The target was the PdcA protein.

Target sequence: MARKYNKLSREALKMLLDGVSRREVKQYLIGKQIGARTAIAVLCRQEMVVLKQRMLGSRQSASSI

Starting antibody Fv, with heavy (H:) and light (L:) chains each numbered sequentially: VH: QVQLVQSGAEVKKPGSSVKVSCKASGGSISENRLSWVRQAPGQGLEWMGWIIADLGLINYAQKFQGRVIITADESSNTAYMELNSLKSEDTAVYYCAKKLVSIVPTSSGIGTKIPFIWGQGTMVTVSS VL: DIVLTQTPLSLPVSLGDQASISCRSSQSLYNELTGNQLHWYLQKPGQSPKLLIYKASNRASGVPDRFSGSGSGTDFTLKISRVEAEDLGVYFCSQDGRLSTVTFGAGTKLELK

The predicted pose of the binder on its target:
Amino acid sequence: MARKYNKLSREALKMLLDGVSRREVKQYLIGKQIGARTAIAVLCRQEMVVLKQRMLGSRQSASSI
Amino acid sequence: QVQLVQSGAEVKKPGSSVKVSCKASGGSISENRLSWVRQAPGQGLEWMGWIIADLGLINYAQKFQGRVIITADESSNTAYMELNSLKSEDTAVYYCAKKLVSIVPTSSGIGTKIPFIWGQGTMVTVSS
Amino acid sequence: DIVLTQTPLSLPVSLGDQASISCRSSQSLYNELTGNQLHWYLQKPGQSPKLLIYKASNRASGVPDRFSGSGSGTDFTLKISRVEAEDLGVYFCSQDGRLSTVTFGAGTKLELK
């Protein structure tokens, strides 16, 4: 169970970083039979990872130039 | 199939502003990243910024920070780029471009296919 | 900012020649989850850019197999095995995986001798 969620989280993060829409990522996760609430939680958690990475990148870009 | 149709050519005076539209059909303007890119005559491509409206994310190129405003209107399925305080060097063709990403299965898990779709371009001429 | 340096800036060829275009990034474009977010476009006169290669080596839909992309990290190459007249134009590399920005190379004009 923990390995399945870790794998799905990595796949969701990869898809978001590639630019897959949140709707498609959600549909993919729902299709993995983890329940809609869990699918949304995984999606939202990975969206926060993406936002954090972009915040760090923006700080680095702004400070260096 | 997703298509991007941009507003028509504009002639502007220095100091004014321009607002270019980019209407999507066959897909949502709010899903996936939409970028604005310009090309001055005989020059290369210059990124201005992008929006991912579904995620509430906007990022501007440093050169245009403070002069460009990128927005999206979901109800009209249209994105906009507004460039203020125009100068003659802002004369260019302005493009919207959308990064469409779809999921494809692979033997080892999940892959992606990434078509980029470009609008036809909008010529903006800034002259006295 | 990430700088993409294309070489050559002008590439004169005869039809049927092999062509090779280089794109070098000031920083690595590799990400363990997404791979290399480096893309190649062709722009013909009076037209919008059209995608040829995404993520360094994947051909876009409808792109002939005479186009191939290779490289990883900082050094990338686009090859055309046999140039045809429809291949003439300006080739751009682009990155969209680093620093939340999009960067373009200056372009390589593929033209007849």

All structures and outcomes described here were computed, and none was tested by experiment.

## Mutant 1

The first mutant was built from the starting design by changing L to T at position H:55 and I to A at position H:114. It was the weaker predicted binder and was set aside. H:L55, in CDR-H2, had packed against target R22 and E47, while H:I114, in CDR-H3, only grazed target D18. Smaller side chains may have removed useful nonpolar surface, but no reliable pose emerged to show this.

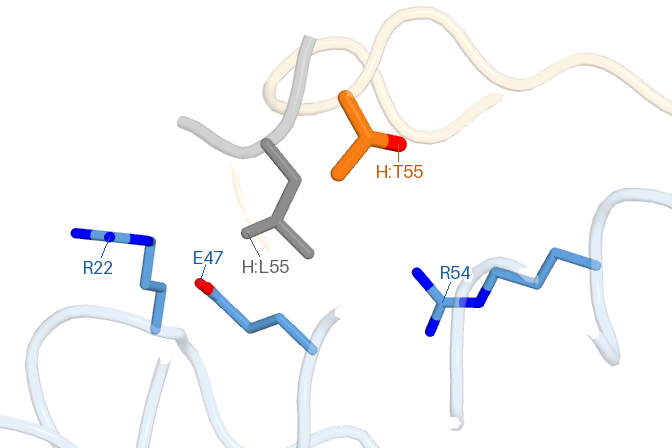
L to T at H:55 beside target R22, E47 and R54, with the old side chain gray, the new one orange and target residues blue. Dashes in these pictures mark polar contacts in a single prediction; the text counts only contacts that most of the models share.

## Mutant 2

For R to Q at position L:98 with L to I at position L:99, the prediction was better binding. In CDR-L3, L:R98 had held no steady contact and L:L99 had merely brushed target G57 and Q60. Now L:Q98 lay against target L17 and G19, and L:I99 against target V50, Q53 and R54. The backbone of H:I58 gained a hydrogen bond to target R54, while H:K99 lost one to the backbone of target D18. Removing a positive charge near this basic target plausibly helped the loop settle. This became the best design so far.

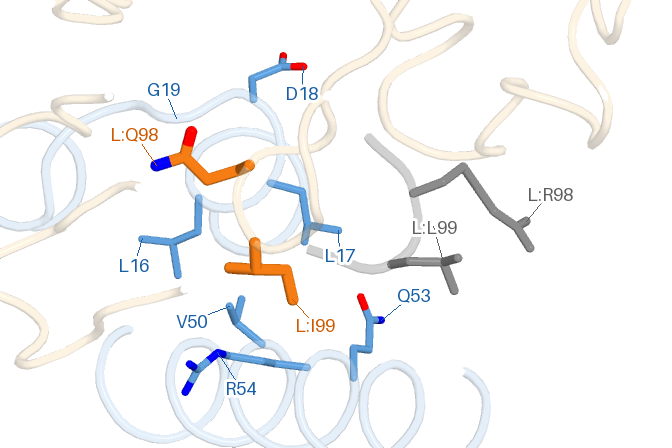
R to Q at L:98 and L to I at L:99 near target L17, G19, V50, Q53 and R54, with the old binder laid onto the new pose.

## Mutant 3

With Q to L at position L:98 and I to L at position L:99, the binder was expected to bind about as strongly as the best design so far, which was retained. L:L98 kept target L17 but not G19, and L:L99 met the same residues as isoleucine had. Since leucine also fitted at L:99, the preceding gain may have owed more to replacing L:R98.

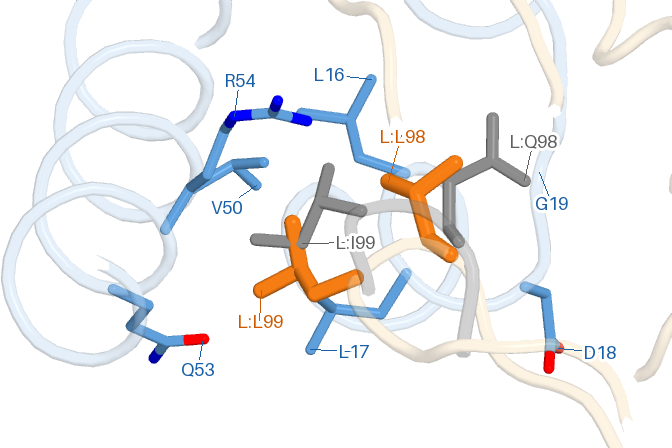
Q to L at L:98 and I to L at L:99 near target L17, G19, V50, Q53 and R54.

## Mutant 4

Carrying L to F at position L:33 and T to L at position L:34, the binder was greatly impaired in predicted binding. In CDR-L1, L:L33 had rested on target R10, L13 and K14, and L:T34 on target L17 and D18. The pose shifted: L:F33 met target K7 and E11 instead, L:L34 kept only D18, and CDR-H2 lost its packing on target L51 and its hydrogen bond to target R54. The larger pair apparently did not fit against this helix.

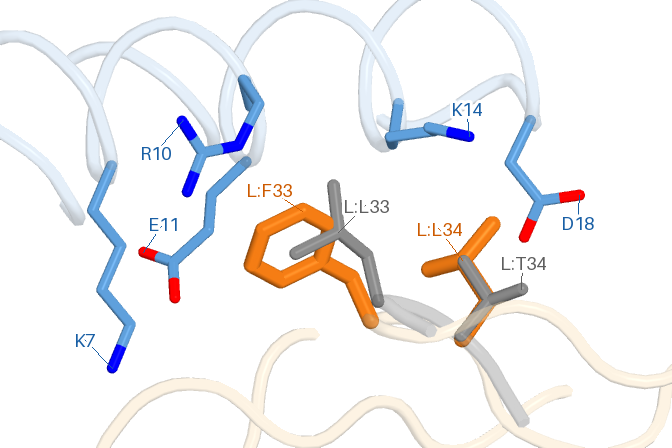
L to F at L:33 and T to L at L:34 near target K7, R10, E11, K14 and D18, with the old binder laid onto the new pose.

## Mutant 5

The computed outcome of I to Q at position H:103 and T to S at position H:112 was a large loss. In CDR-H3, H:I103 had covered target M15 and V20, and H:T112 had both packed against and hydrogen-bonded to target D18. The mutant had no dependable pose. Glutamine probably suited the nonpolar patch poorly, and serine kept the hydroxyl but lacked threonine's methyl group.

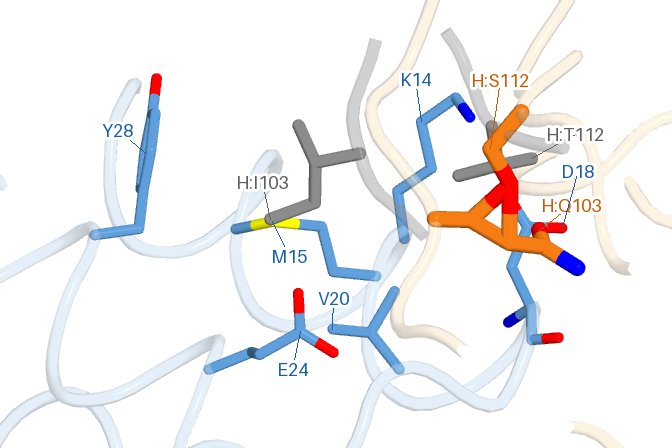
I to Q at H:103 and T to S at H:112 near target M15, D18 and V20, laid onto the earlier design's pose.

## Mutant 6

Predicted binding after L to I at position H:57 and N to S at position H:59 deteriorated. H:I57 packed against target L51 and R54, as leucine had, and H:S59 grazed R54, as asparagine had. The contacts did not explain the loss.

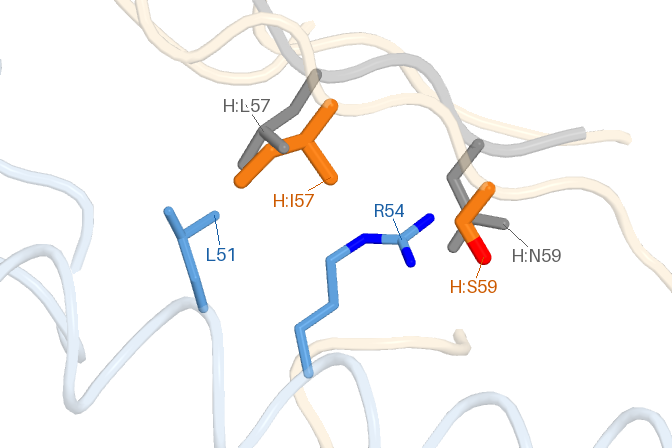
L to I at H:57 and N to S at H:59 beside target L51 and R54.

## Mutant 7

This mutant took V to N at position H:101, T to V at position L:34, K to Y at position L:55 and Q to H at position L:98. It was by far the weaker predicted binder and could not be placed reliably. All the replaced residues had touched the target's L17 to V20 stretch, with H:V101 lying across D18, G19 and V20 and L:K55 forming a salt bridge to D18. Losing that packing and charge pairing together was a likely cause.

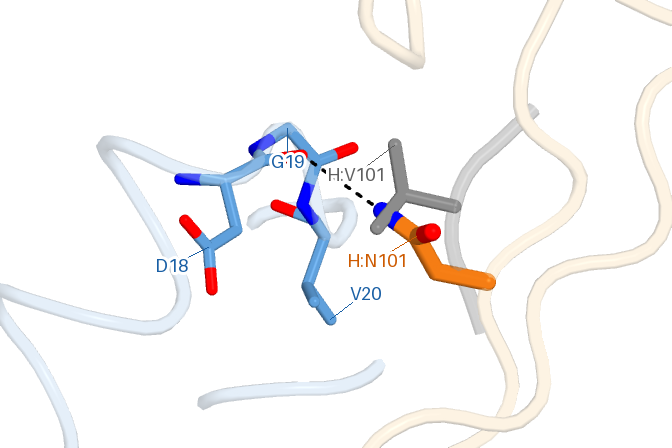
V to N at H:101 beside target D18, G19 and V20.

## Mutant 8

For K to R at position L:55 with I to R at position L:99, the forecast was much worse binding. L:R55 kept the positive charge but not the salt bridge to target D18. L:R99 left target V50, Q53 and R54 and only skimmed Q60, while L:Q98 came away from target L17 and G19. Arginine at L:99 was probably unwelcome beside nonpolar V50 and positive R54.

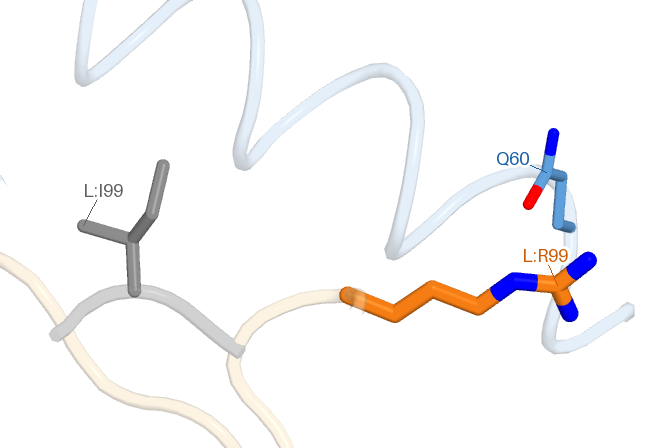
I to R at L:99 near target Q60, with the old binder laid onto the new pose.

## Mutant 9

With N to H at position H:32, F to V at position H:116, Q to V at position L:98 and I to L at position L:99, the binder was expected to bind less strongly. In CDR-H1, H:N32 had hydrogen-bonded to the backbone of target G19; histidine instead packed on target V20 and S21 and bonded to E24. H:116 had no steady contact before or after. Both changed CDR-L3 residues lost hold of the target, which may have outweighed the histidine's new contacts.

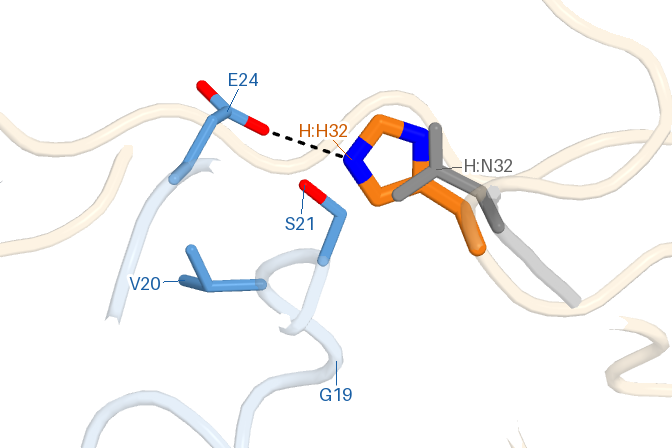
N to H at H:32 beside target G19, V20, S21 and E24.

## Mutant 10

Carrying D to Y at position H:54 and I to V at position H:110, the binder was improved in predicted binding and became the best design so far. H:D54 had only grazed target R22, whereas tyrosine packed against it. H:I110 had rested on target Y28, and the smaller valine reached E11 and M15 as well. The broader packing seemingly offset the loss of H:E31 packing on target R23 and of the H:N32 bond to target G19.

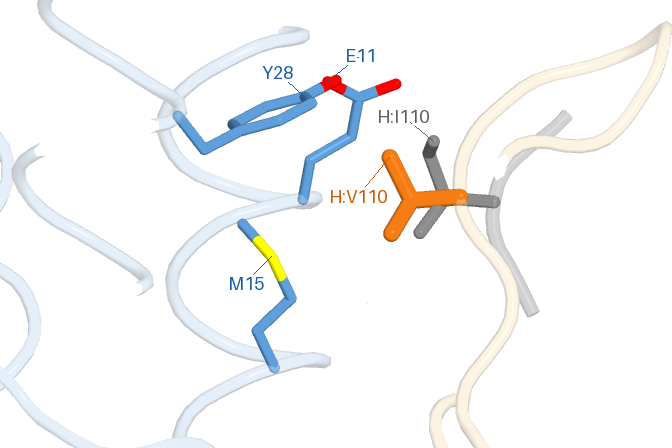
I to V at H:110 beside target E11, M15 and Y28.

## Mutant 11

The modelled outcome of N to H at position H:32 and P to I at position H:105 was a loss of affinity. Histidine, like asparagine here, only brushed target G19 and S21. H:I105 grazed target Y28, where proline had made no steady contact, and the H:I103 backbone gained a hydrogen bond to target E24. These contacts offered no explanation, though removing proline may have loosened CDR-H3.

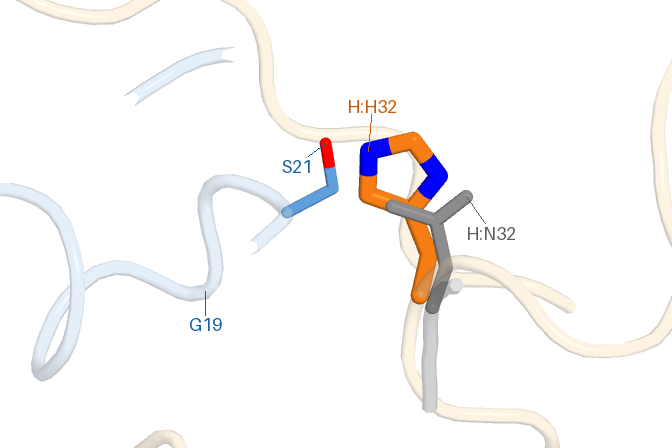
N to H at H:32 beside target G19 and S21.

## Mutant 12

Predicted binding after Y to H at position H:54 and K to Y at position L:55 deteriorated sharply, and no trustworthy pose remained. H:Y54 had packed on target R22, and L:K55 had paired with target D18. Tyrosine would have relieved the like-charge approach to target K14 but could not form the salt bridge, which probably mattered more.

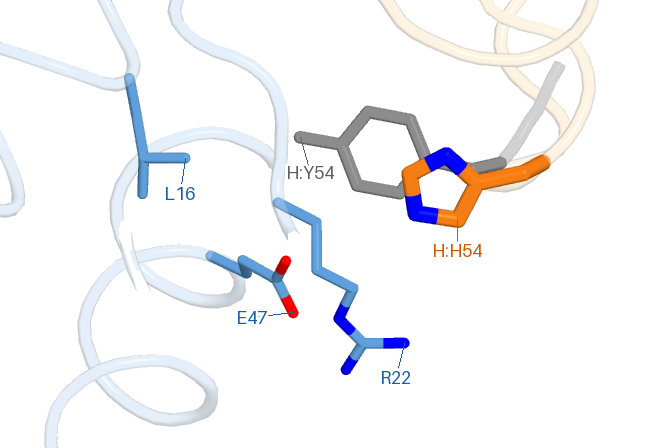
Y to H at H:54 near target L16, R22 and E47, laid onto the earlier design's pose.

## Mutant 13

Built with I to Y at position H:103 and L to Y at position L:33, this mutant was a weaker predicted binder than the best design so far. H:Y103 kept target M15 and Y28 but lost V20 and E24. L:Y33 added target L17 to the R10, L13 and K14 that leucine had touched. The rings may have fitted these surfaces less closely than the branched aliphatic side chains.

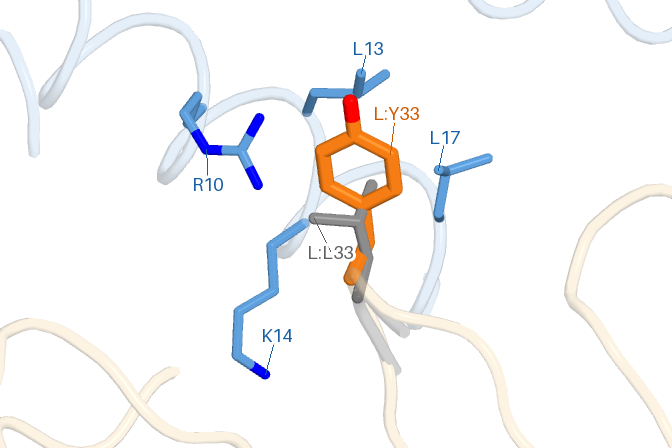
L to Y at L:33 beside target R10, L13, K14 and L17.

## Mutant 14

For E to L at position H:31, L to W at position H:57, L to Y at position L:33 and Q to R at position L:37, the prediction was far worse binding. No convincing pose was found. The changes removed the H:E31 salt bridge to target R23, replaced the glutamine that hydrogen-bonded to target D18, and put large rings where leucines had met the target's helices. Any of these could have contributed.

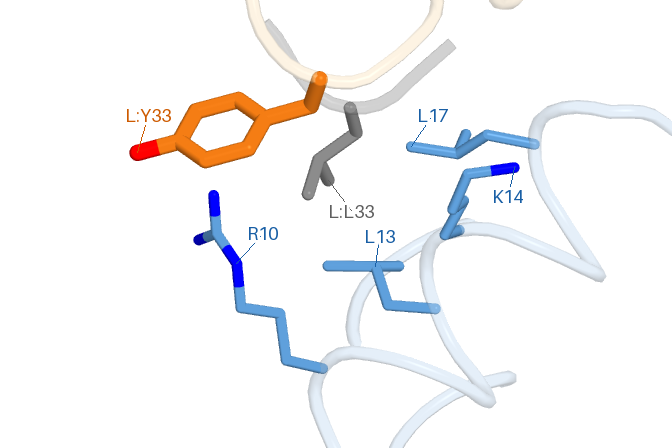
L to Y at L:33 near target R10, L13, K14 and L17, laid onto the earlier design's pose.

## Mutant 15

With E to R at position H:31, Y to E at position H:54, L to I at position H:57 and V to T at position H:101, the binder was expected to bind much less strongly. Its placement was uncertain, so the effects of replacing the contacts with target R22, L51 and R54 could not be seen. Arginine at H:31 would have turned attraction to target R23 into repulsion, and threonine added polarity where valine had packed against target V20.

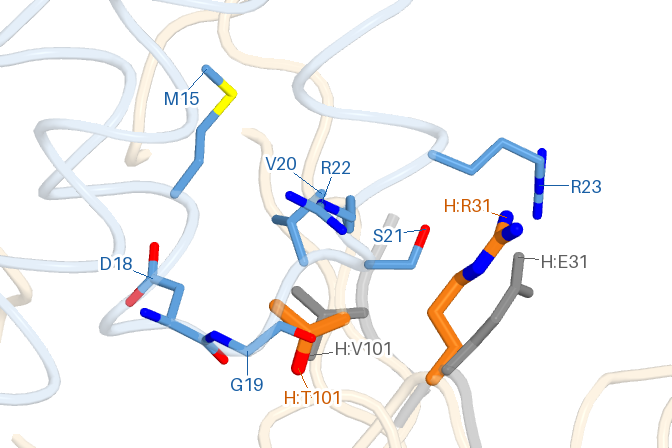
V to T at H:101 and E to R at H:31 near target D18, G19, V20, S21 and R23, laid onto the earlier design's pose.

## Mutant 16

Carrying N to Y at position H:59 and Q to N at position L:98, the binder was severely impaired in computed binding. H:N59 had grazed target R54, but tyrosine met target I65 in a shifted pose. The shorter L:N98 lost target L17 and G19, L:L33 left target K14, and L:I99 left target V50. Added bulk at one site and reduced reach at the other may have unseated the light chain.

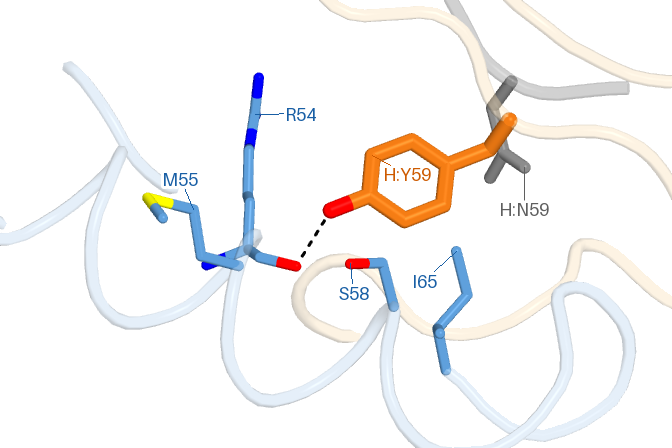
N to Y at H:59 near target R54, M55, S58 and I65.

## Mutant 17

The predicted outcome of N to H at position H:32, Y to D at position H:54, I to Y at position H:114 and P to K at position H:115 was essentially no change, and the best design so far stood. H:H32 packed on target S21, H:D54 kept the contact with target R22, and H:115 still had no steady partner. H:Y114 and H:K99 gained hydrogen bonds to target D18 while L:Q37 lost its own, suggesting an exchange of partners with little net benefit.

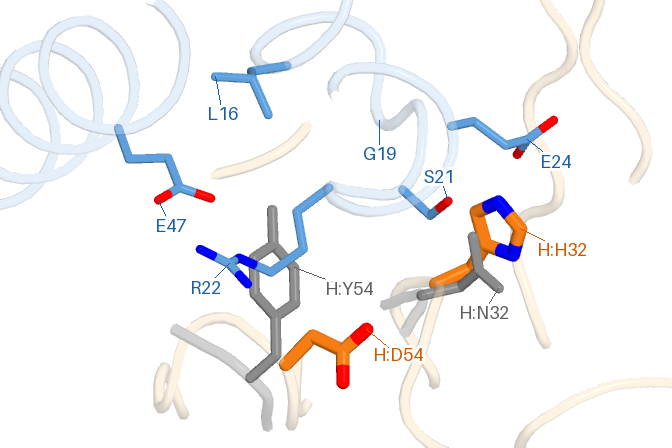
Y to D at H:54 and N to H at H:32 near target G19, S21 and R22.

## Mutant 18

Predicted binding after Y to E at position H:54, S to T at position H:102, I to T at position H:114 and P to I at position H:115 improved, and these changes were kept. H:E54 packed on target R22, as tyrosine had, and added hydrogen bonds involving the backbone of each residue. H:T102 packed against target E24, which serine had only grazed, and H:N32 regained its bond to target G19. Neither H:T114 nor H:I115 made steady contact. An acid plausibly suited the neighborhood of R22, but the same change had appeared in mutant 15, so it did not guarantee a gain.

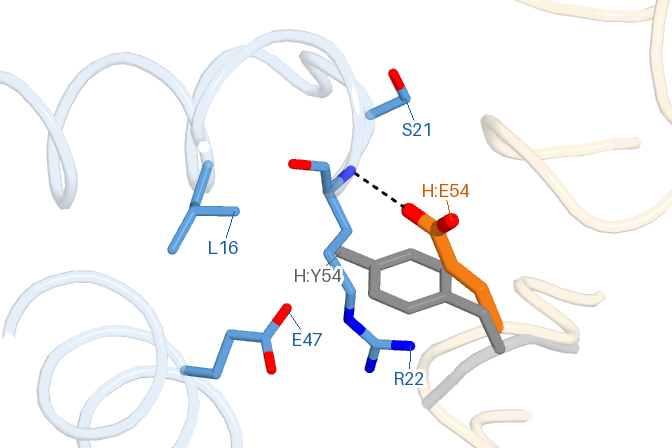
Y to E at H:54 beside target L16, S21, R22 and E47.

## What the predictions favored

Mutant 18, which carried forward the changes of mutants 2 and 10, was the best design overall. Its predicted binding was far better than that of the starting design, with moderate confidence in the modelled interface.

Final sequence: VH: QVQLVQSGAEVKKPGSSVKVSCKASGGSISENRLSWVRQAPGQGLEWMGWIIAELGLINYAQKFQGRVIITADESSNTAYMELNSLKSEDTAVYYCAKKLVTIVPTSSGVGTKTIFIWGQGTMVTVSS VL: DIVLTQTPLSLPVSLGDQASISCRSSQSLYNELTGNQLHWYLQKPGQSPKLLIYKASNRASGVPDRFSGSGSGTDFTLKISRVEAEDLGVYFCSQDGQISTVTFGAGTKLELK

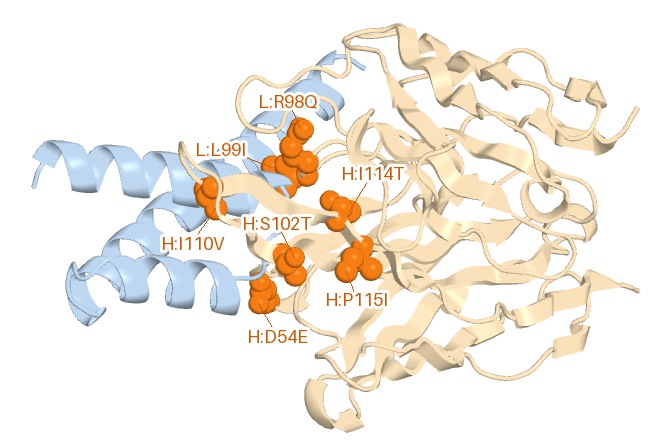
The final complex, with the target pale blue, the binder pale orange and side chains differing from the start as orange spheres.

No change was tested alone, so these preferences remained inferences. The predictions favored surrounding target D18 with a lysine at L:55, hydrogen-bonding partners at H:T112 and L:Q37, and compact packing from H:V101 and L:T34. They favored branched aliphatic side chains at H:103 and H:110 for the patch around target M15 and Y28, and leucines at L:33, H:55 and H:57 for target L13, E47 and L51 respectively. In CDR-L3, glutamine or leucine at L:98 suited target L17, and isoleucine or leucine at L:99 suited target V50, Q53 and R54. Glutamate at H:31 complemented target R23, while H:54 accepted tyrosine or an acid beside target R22.

The predictions argued against replacing L:K55, even with arginine, and against arginine at H:31, L:98 or L:99. They also disfavored polar side chains at H:101 or H:103 and aromatic rings at L:33, H:57, H:59 or H:103.